Q: The target is small ubiquitin-related modifier (SUMO), with this sequence: VSICLFQEGVKTENDHINLKVAGQDGSVVQFKIKRHTPLSKLMKAYCERQGLSIRQIRFRFDGQPINETDTPAQLEMEDEDTIDVFQQQTGAPGSFLC

The starting antibody Fv, numbered sequentially along each chain, is: VH: DVQLQESGPSLVKPSQTLSLTCSVTGDSINDITLSWIRKFPGNRLEYMGYVSVTGRARYNPSLKSRISITRDTSKNQYYLDLNSVTTEDTATYYCANRNLDYWGQGTLVTVSA VL: DIVLTQSPATLSVTPGNSVSLSCRASQSIEYHLHWYQQKSHESPRLLIKAASERVSGIPSRFSGSGSGTDFTLSINSVETEDFGMYFCQQDYDGPWTFGGGTKLEIK

A: All structures and binding effects here are predictions from modelled interfaces, not measurements.

Q: What comes of swapping heavy serine 52 to lysine and heavy arginine 58 to asparagine?

A: The modelled interface deteriorates sharply. In the starting design, our template, these CDR-H2 residues face acidic side chains: Ser52 rests against target Asp62, and Arg58 forms a salt bridge with target Glu78. The mutant cannot be placed reliably. Crowding by lysine or loss of the bridge could be responsible.

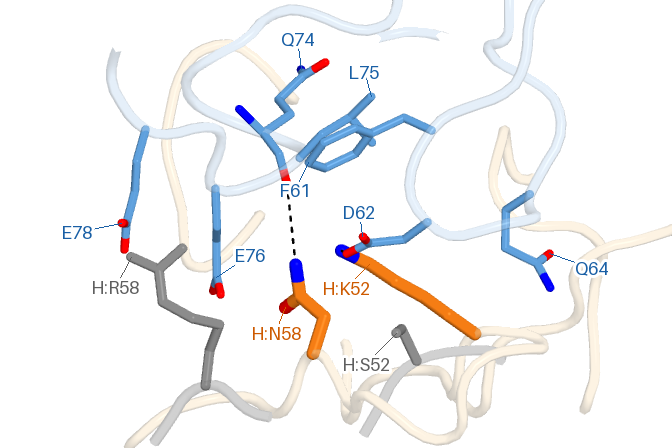
Heavy serine 52 to lysine and arginine 58 to asparagine near target Asp62, Glu76 and Glu78, with old side chains gray, new ones orange and target residues blue. Only one of the repeated predictions is pictured each time, with dashes for its possible hydrogen bonds; the text goes by what most predictions agree on, which may be fewer bonds.

Q: And light aspartate 93 to glutamate, in CDR-L3?

A: The predicted effect is neutral, so the template stays. The longer acid keeps the salt bridge to target Arg35 and adds a hydrogen bond to target His36, while heavy Arg56 trades a bond to the target's Glu76 backbone for a bridge to Glu78. Either acid seems to serve.

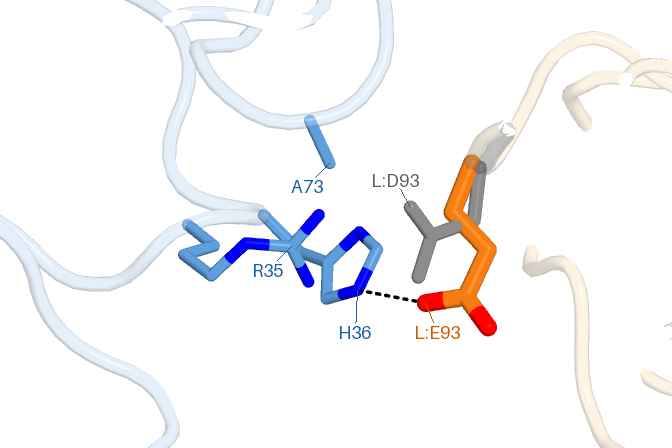
Light aspartate 93 to glutamate, with target Arg35, His36 and Ala73.

Q: How does light histidine 32 to lysine fare?

A: It is predicted to bind better and becomes the template. The CDR-L1 histidine only grazes target Thr69, Thr71 and Gln74. Lysine hydrogen-bonds to the Thr69 backbone and to Gln74, lying against the latter. Its long, flexible chain probably brings a donor to acceptors that the ring cannot engage.

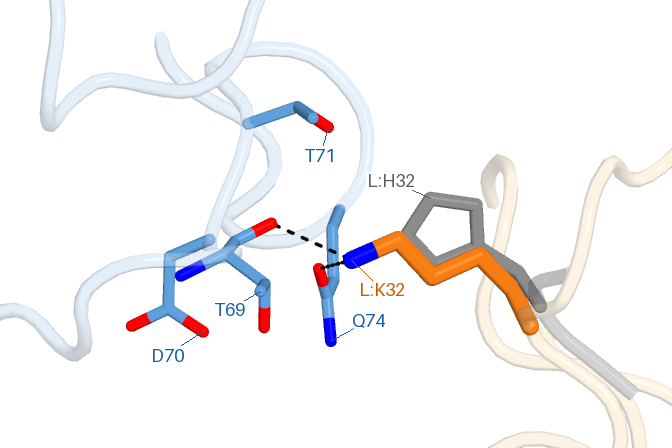
Light histidine 32 to lysine, with target Thr69, Asp70, Thr71 and Gln74.

Q: What about light lysine 32 to aspartate with light aspartate 91 to histidine?

A: The predicted effect is strongly negative. Both template residues hydrogen-bond to target Gln74, and the mutant has no dependable binding geometry. Aspartate cannot replace lysine as a donor to the target's Thr69 backbone, and may be repelled by nearby Asp70, but His91 could also contribute.

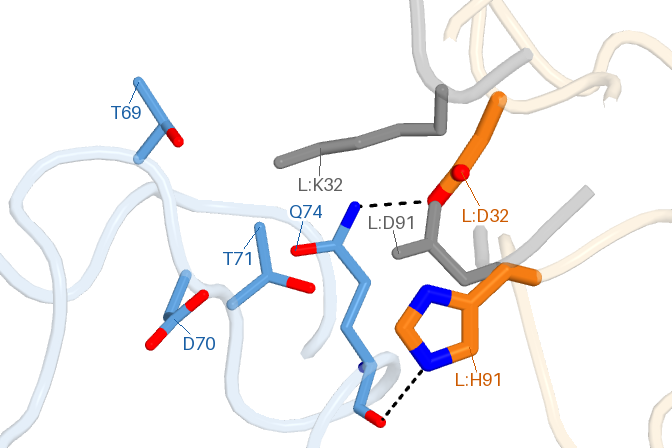
Light lysine 32 to aspartate and aspartate 91 to histidine, with target Thr69, Asp70 and Gln74.

Q: Suppose light aspartate 91 goes to asparagine and light aspartate 93 to glutamate.

A: The modelled interface improves, and both swaps enter the template. Asn91 stays against target Gln74 but loses the hydrogen bond. Glu93 keeps the bridge to target Arg35, bonds to His36 and touches Ala73. Elsewhere, heavy Arg58 and Arg98 gain bridges to target Asp81 and Glu76 respectively, and light Gly94 bonds backbone to backbone with target Ala73. Since Glu93 alone was neutral earlier, removing the charge at light 91 may help on this acidic surface, though that swap is never isolated.

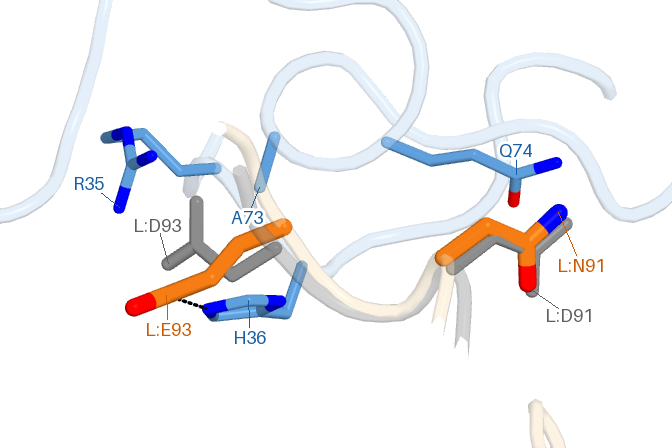
Light aspartate 91 to asparagine and aspartate 93 to glutamate, with target Arg35, His36, Ala73 and Gln74.

Q: What does light tyrosine 92 to leucine do?

A: It is predicted to weaken binding greatly. Tyrosine lies against target His36 and hydrogen-bonds to it. Leucine still touches His36 and gains a backbone bond to target Gln74, but the His36 bond disappears, as does the one from light Gly94 to target Ala73. A broad aromatic ring with a hydroxyl seems to suit the histidine better than a branched aliphatic chain.

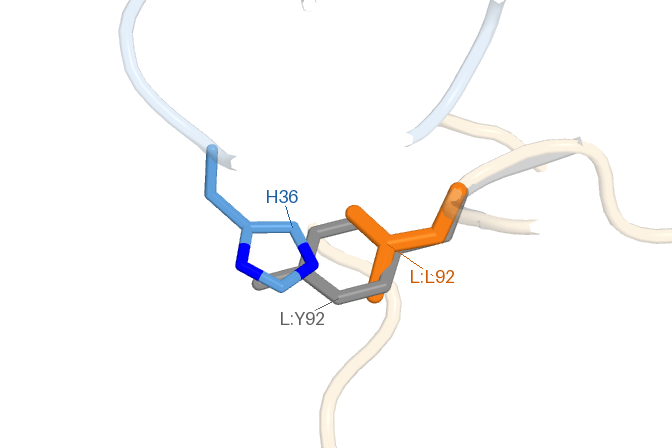
Light tyrosine 92 to leucine, with target His36.

Q: And heavy aspartate 31 to glutamate, with light glutamate 93 to aspartate?

A: The mutant is about level by the score and is not kept. Neither acid at heavy 31, in CDR-H1, makes lasting contact with the target. Light Asp93 retains its bonds to target Arg35 and His36. The loop's contacts with target Ala73 go, apparently at little cost.

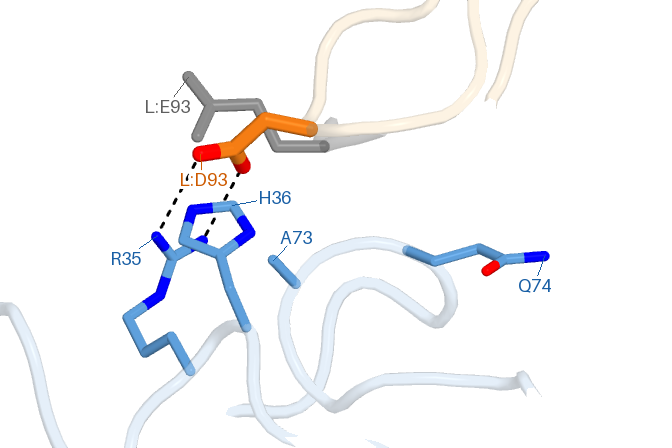
Light glutamate 93 to aspartate, with target Arg35, His36, Ala73 and Gln74.

Q: How about heavy threonine 33 to valine and light asparagine 91 to serine?

A: This mutant is inferior by the score. Valine resembles threonine in shape and still meets target Gln64, but lacks the hydroxyl that bonded to it. The shorter Ser91 largely withdraws from target Gln74. Either loss could account for the decline.

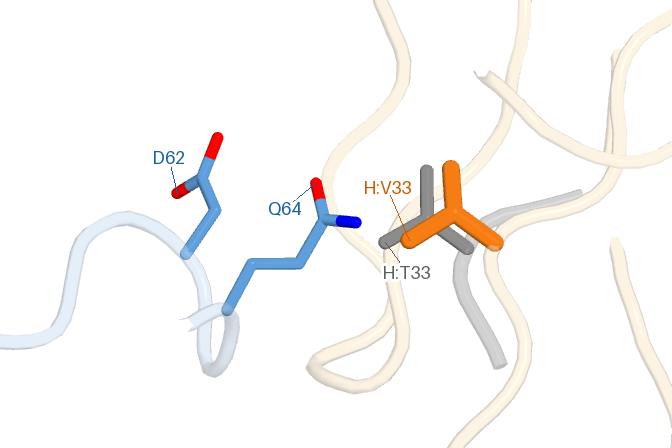
Heavy threonine 33 to valine, with target Asp62 and Gln64.

Q: What if heavy threonine 33 becomes serine and light tyrosine 92 becomes aspartate?

A: Binding is predicted to weaken severely, and the mutant's position on the target is uncertain. Serine keeps a hydroxyl that might reach target Gln64, whereas aspartate removes the ring beside target His36. The leucine result makes the lost tyrosine the likelier cause, without clearing serine.

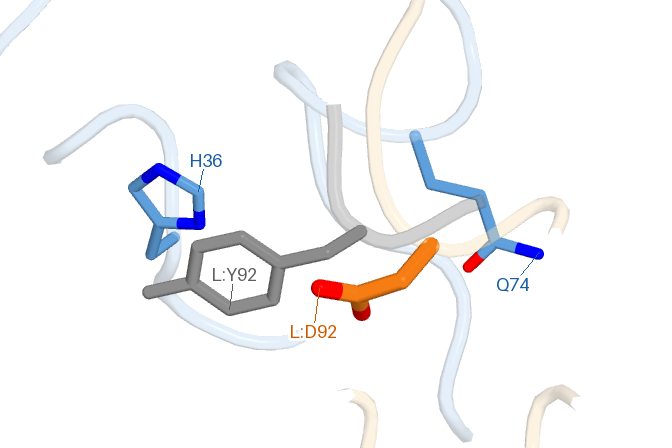
Light tyrosine 92 to aspartate, with target His36 and Gln74.

Q: What follows from heavy arginine 58 to lysine plus light glycine 94 to tyrosine?

A: The modelled interface deteriorates substantially. Lys58 bridges to target Glu78, giving up arginine's bonds to Asp81 and the Glu76 backbone. Tyr94 leans on target Glu76 and loses glycine's backbone bond to Ala73. The bridge from heavy Arg98 to Glu76 and the bond from light Tyr92 to His36 also vanish. Heavy Ser52 and Thr54 gain bonds to target Asp62, evidently without compensating. The two swaps cannot be judged separately.

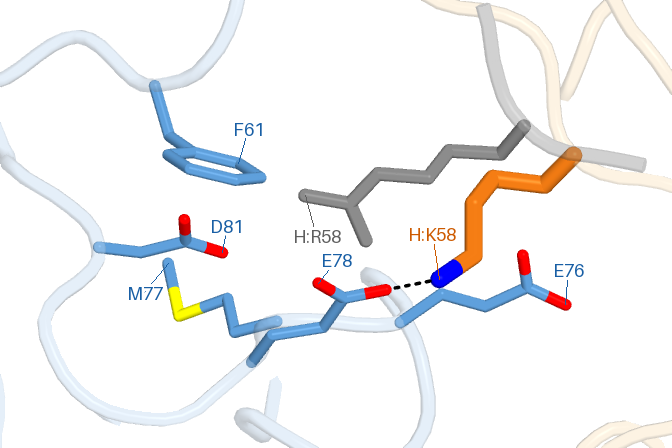
Heavy arginine 58 to lysine, with target Glu76, Glu78 and Asp81.

Q: Take light lysine 32 to tyrosine with light glutamate 93 to lysine.

A: The mutant is predicted to bind far worse, with no trustworthy placement. Tyrosine may be unable to reproduce lysine's bonds to target Thr69 and Gln74, while Lys93 puts a positive charge where the template pairs with target Arg35. Both are plausible liabilities.

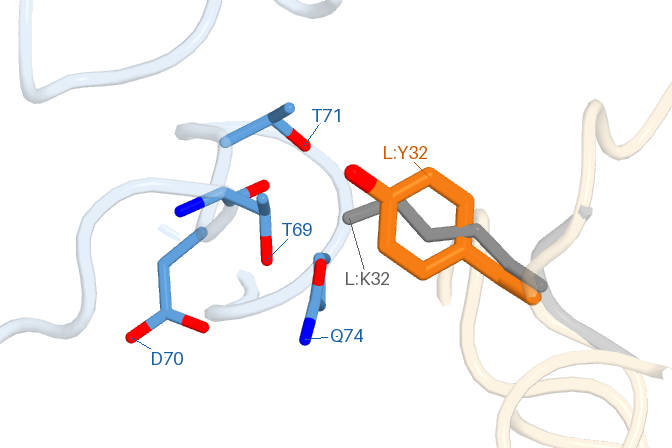
Light lysine 32 to tyrosine, overlaid on the earlier design's pose, with target Thr69, Asp70 and Gln74.

Q: What about light tyrosine 92 to glutamine alone?

A: The predicted effect is heavily negative, and no convincing complex emerges. Glutamine can form hydrogen bonds but lacks the flat ring that lay against target His36. Together with the leucine mutant, this suggests that neither polarity nor hydrophobicity alone replaces tyrosine.

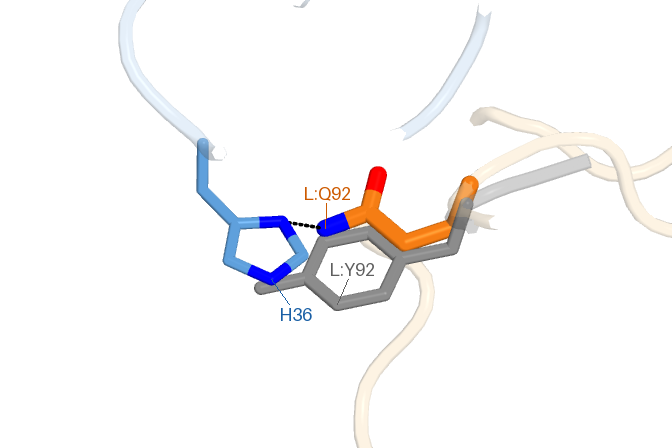
Light tyrosine 92 to glutamine, with target His36.

Q: And heavy arginine 56 to tyrosine with light glutamate 93 to proline?

A: That mutant is far inferior by the score, and its binding mode is unresolved. The swaps remove the charges that bridge heavy Arg56 to target Asp62 and Asp81, and light Glu93 to target Arg35. Proline may also distort CDR-L3. Their shares of the loss are unknown.

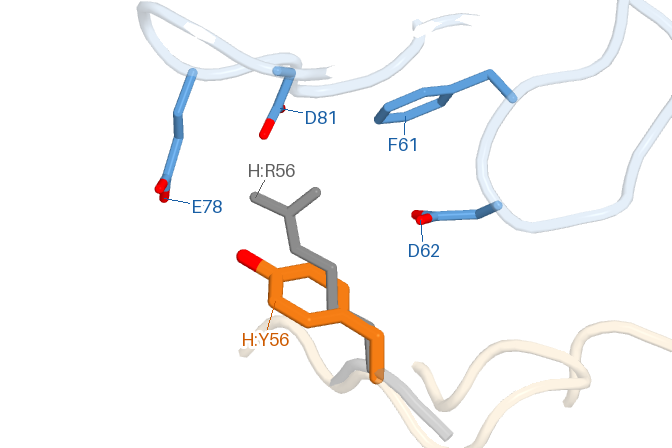
Heavy arginine 56 to tyrosine, overlaid on the earlier design's pose, with target Phe61, Asp62, Glu78 and Asp81.

Q: How does heavy arginine 58 to asparagine do alongside light tyrosine 92 to glutamine?

A: The pair is predicted to weaken binding markedly, leaving no reliable fit. Asparagine cannot keep arginine's salt bridge to target Asp81. However, light Gln92 causes a comparable decline by itself, so this says little about heavy 58.

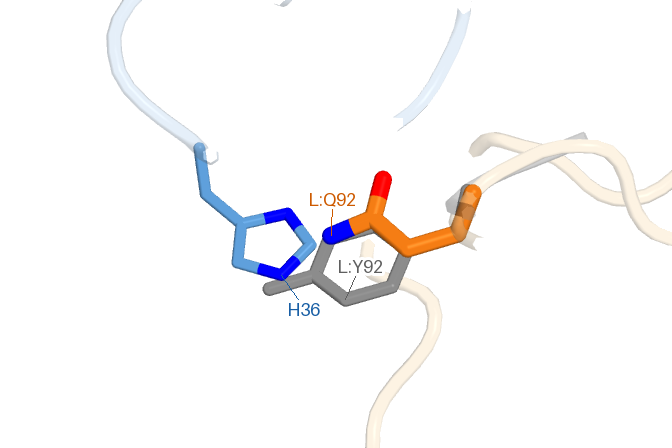
Light tyrosine 92 to glutamine, overlaid on the earlier design's pose, with target His36.

Q: What happens with heavy valine 53 to proline and light glycine 94 to histidine?

A: The pair is predicted to strengthen binding and is carried into the template. Pro53 extends valine's contact with target Gly63 to Gln64. His94 replaces glycine's bond to target Ala73 with one to the Gln74 backbone, and nestles against Gln74 and Glu76. Heavy Tyr50 gains a hydrogen bond to target Glu76, and heavy Ser52 and Thr54 to Asp62, although the bridges from heavy Arg58 to Asp81 and heavy Arg98 to Glu76 are lost. Proline may steady CDR-H2 while histidine fills space at the interface, but neither can be credited alone.

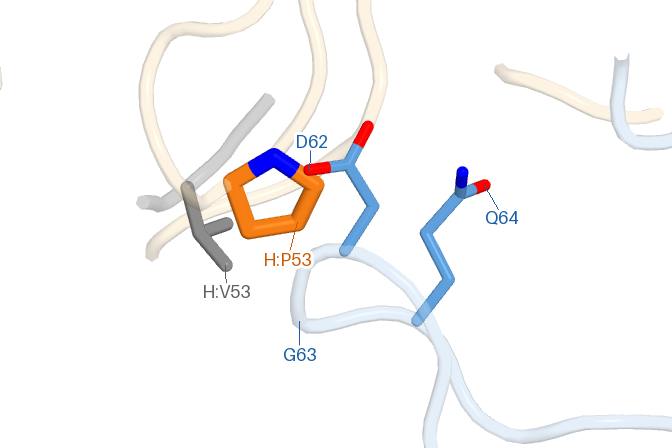
Heavy valine 53 to proline, with target Asp62, Gly63 and Gln64.

Q: What about heavy threonine 54 to histidine with light tyrosine 92 to aspartate?

A: The mutant is predicted to bind much worse and finds no clear orientation. Histidine replaces a compact hydroxyl-bearing side chain bonded to target Asp62, and aspartate removes the ring against target His36. Losing light Tyr92 could be enough, so the effect of His54 remains open.

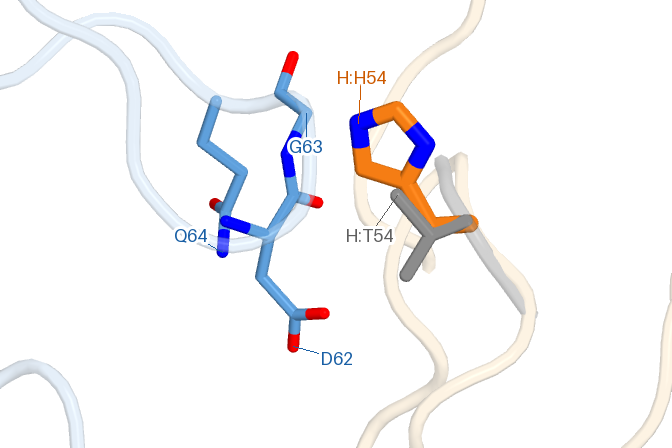
Heavy threonine 54 to histidine, overlaid on the earlier design's pose, with target Asp62, Gly63 and Gln64.

Q: And light glutamate 93 to arginine by itself?

A: The modelled interface deteriorates drastically, leaving the complex ill defined. Glutamate bridges to target Arg35 and bonds to His36; arginine would bring like charges together. That fits the whole series at light 93, where the acids are interchangeable and mutants carrying lysine or proline also fare poorly.

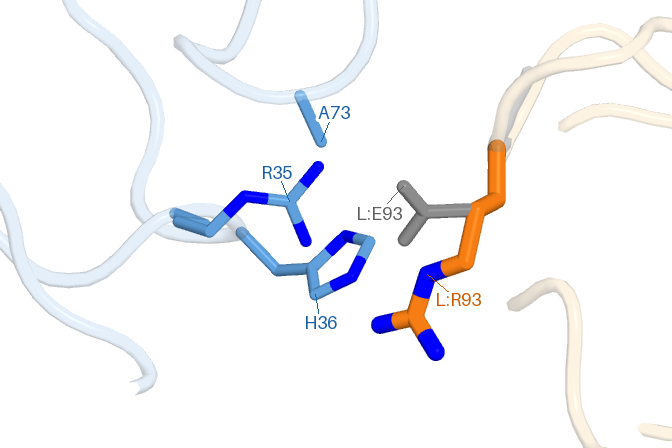
Light glutamate 93 to arginine, overlaid on the earlier design's pose, with target Arg35, His36 and Ala73.

Q: What is the effect of heavy threonine 54 to histidine and heavy arginine 98 to asparagine?

A: The predicted effect is large and negative, with no credible arrangement of the complex. Arg98, in CDR-H3, bonds to target Gln64 and the Pro65 backbone and bridges to Asp70. Short, neutral asparagine is unlikely to span those partners, though His54 may also disturb the contact with target Asp62.

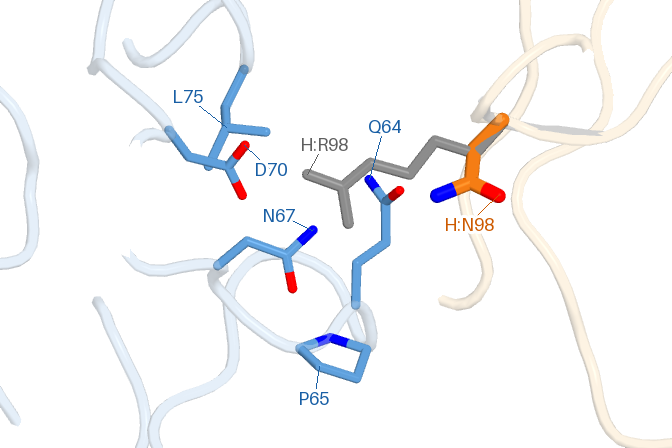
Heavy arginine 98 to asparagine, overlaid on the earlier design's pose, with target Gln64, Pro65, Asn67 and Asp70.

Q: Which design is best overall?

A: The one combining heavy Pro53 with light Lys32, Asn91, Glu93 and His94. It is predicted to bind far better than the start, with a confidently modelled interface. Its sequence is: VH: DVQLQESGPSLVKPSQTLSLTCSVTGDSINDITLSWIRKFPGNRLEYMGYVSPTGRARYNPSLKSRISITRDTSKNQYYLDLNSVTTEDTATYYCANRNLDYWGQGTLVTVSA VL: DIVLTQSPATLSVTPGNSVSLSCRASQSIEYKLHWYQQKSHESPRLLIKAASERVSGIPSRFSGSGSGTDFTLSINSVETEDFGMYFCQQNYEHPWTFGGGTKLEIK

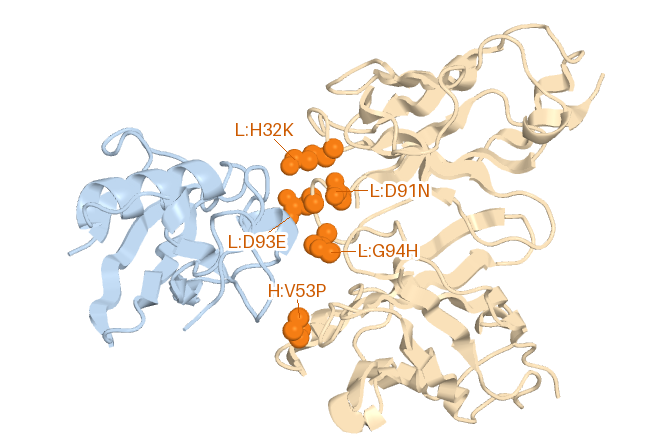
The whole final complex, with the target pale blue, the binder pale orange and side chains that differ from the start as orange spheres.

Q: What does this target want from a binder?

A: The predictions favor positive charges and hydrogen-bond donors across its acidic surface. Heavy Arg56, Arg58 and Arg98 pair with target Asp81, Glu78 and Asp70 respectively. Hydroxyls at heavy 52 and 54 meet target Asp62, while heavy Thr33 bonds to target Gln64 and heavy Tyr50 to Glu76. Heavy Pro53 fits against target Gly63 and Gln64. Evidence for these heavy positions comes from contacts and paired swaps, so it is less direct.

On the light chain, single swaps support lysine at 32, reaching target Thr69 and Gln74; tyrosine at 92, against target His36; and either acid at 93, opposite target Arg35. Light Asn91 and His94 help surround target Gln74, each favored as part of a pair.

The predictions argue most clearly against replacing light Tyr92 with a nonaromatic residue or making light 93 positive. More tentatively, they disfavor giving up light Lys32, the heavy arginines or the hydroxyl at heavy 33, and putting larger side chains at heavy 52 or 54.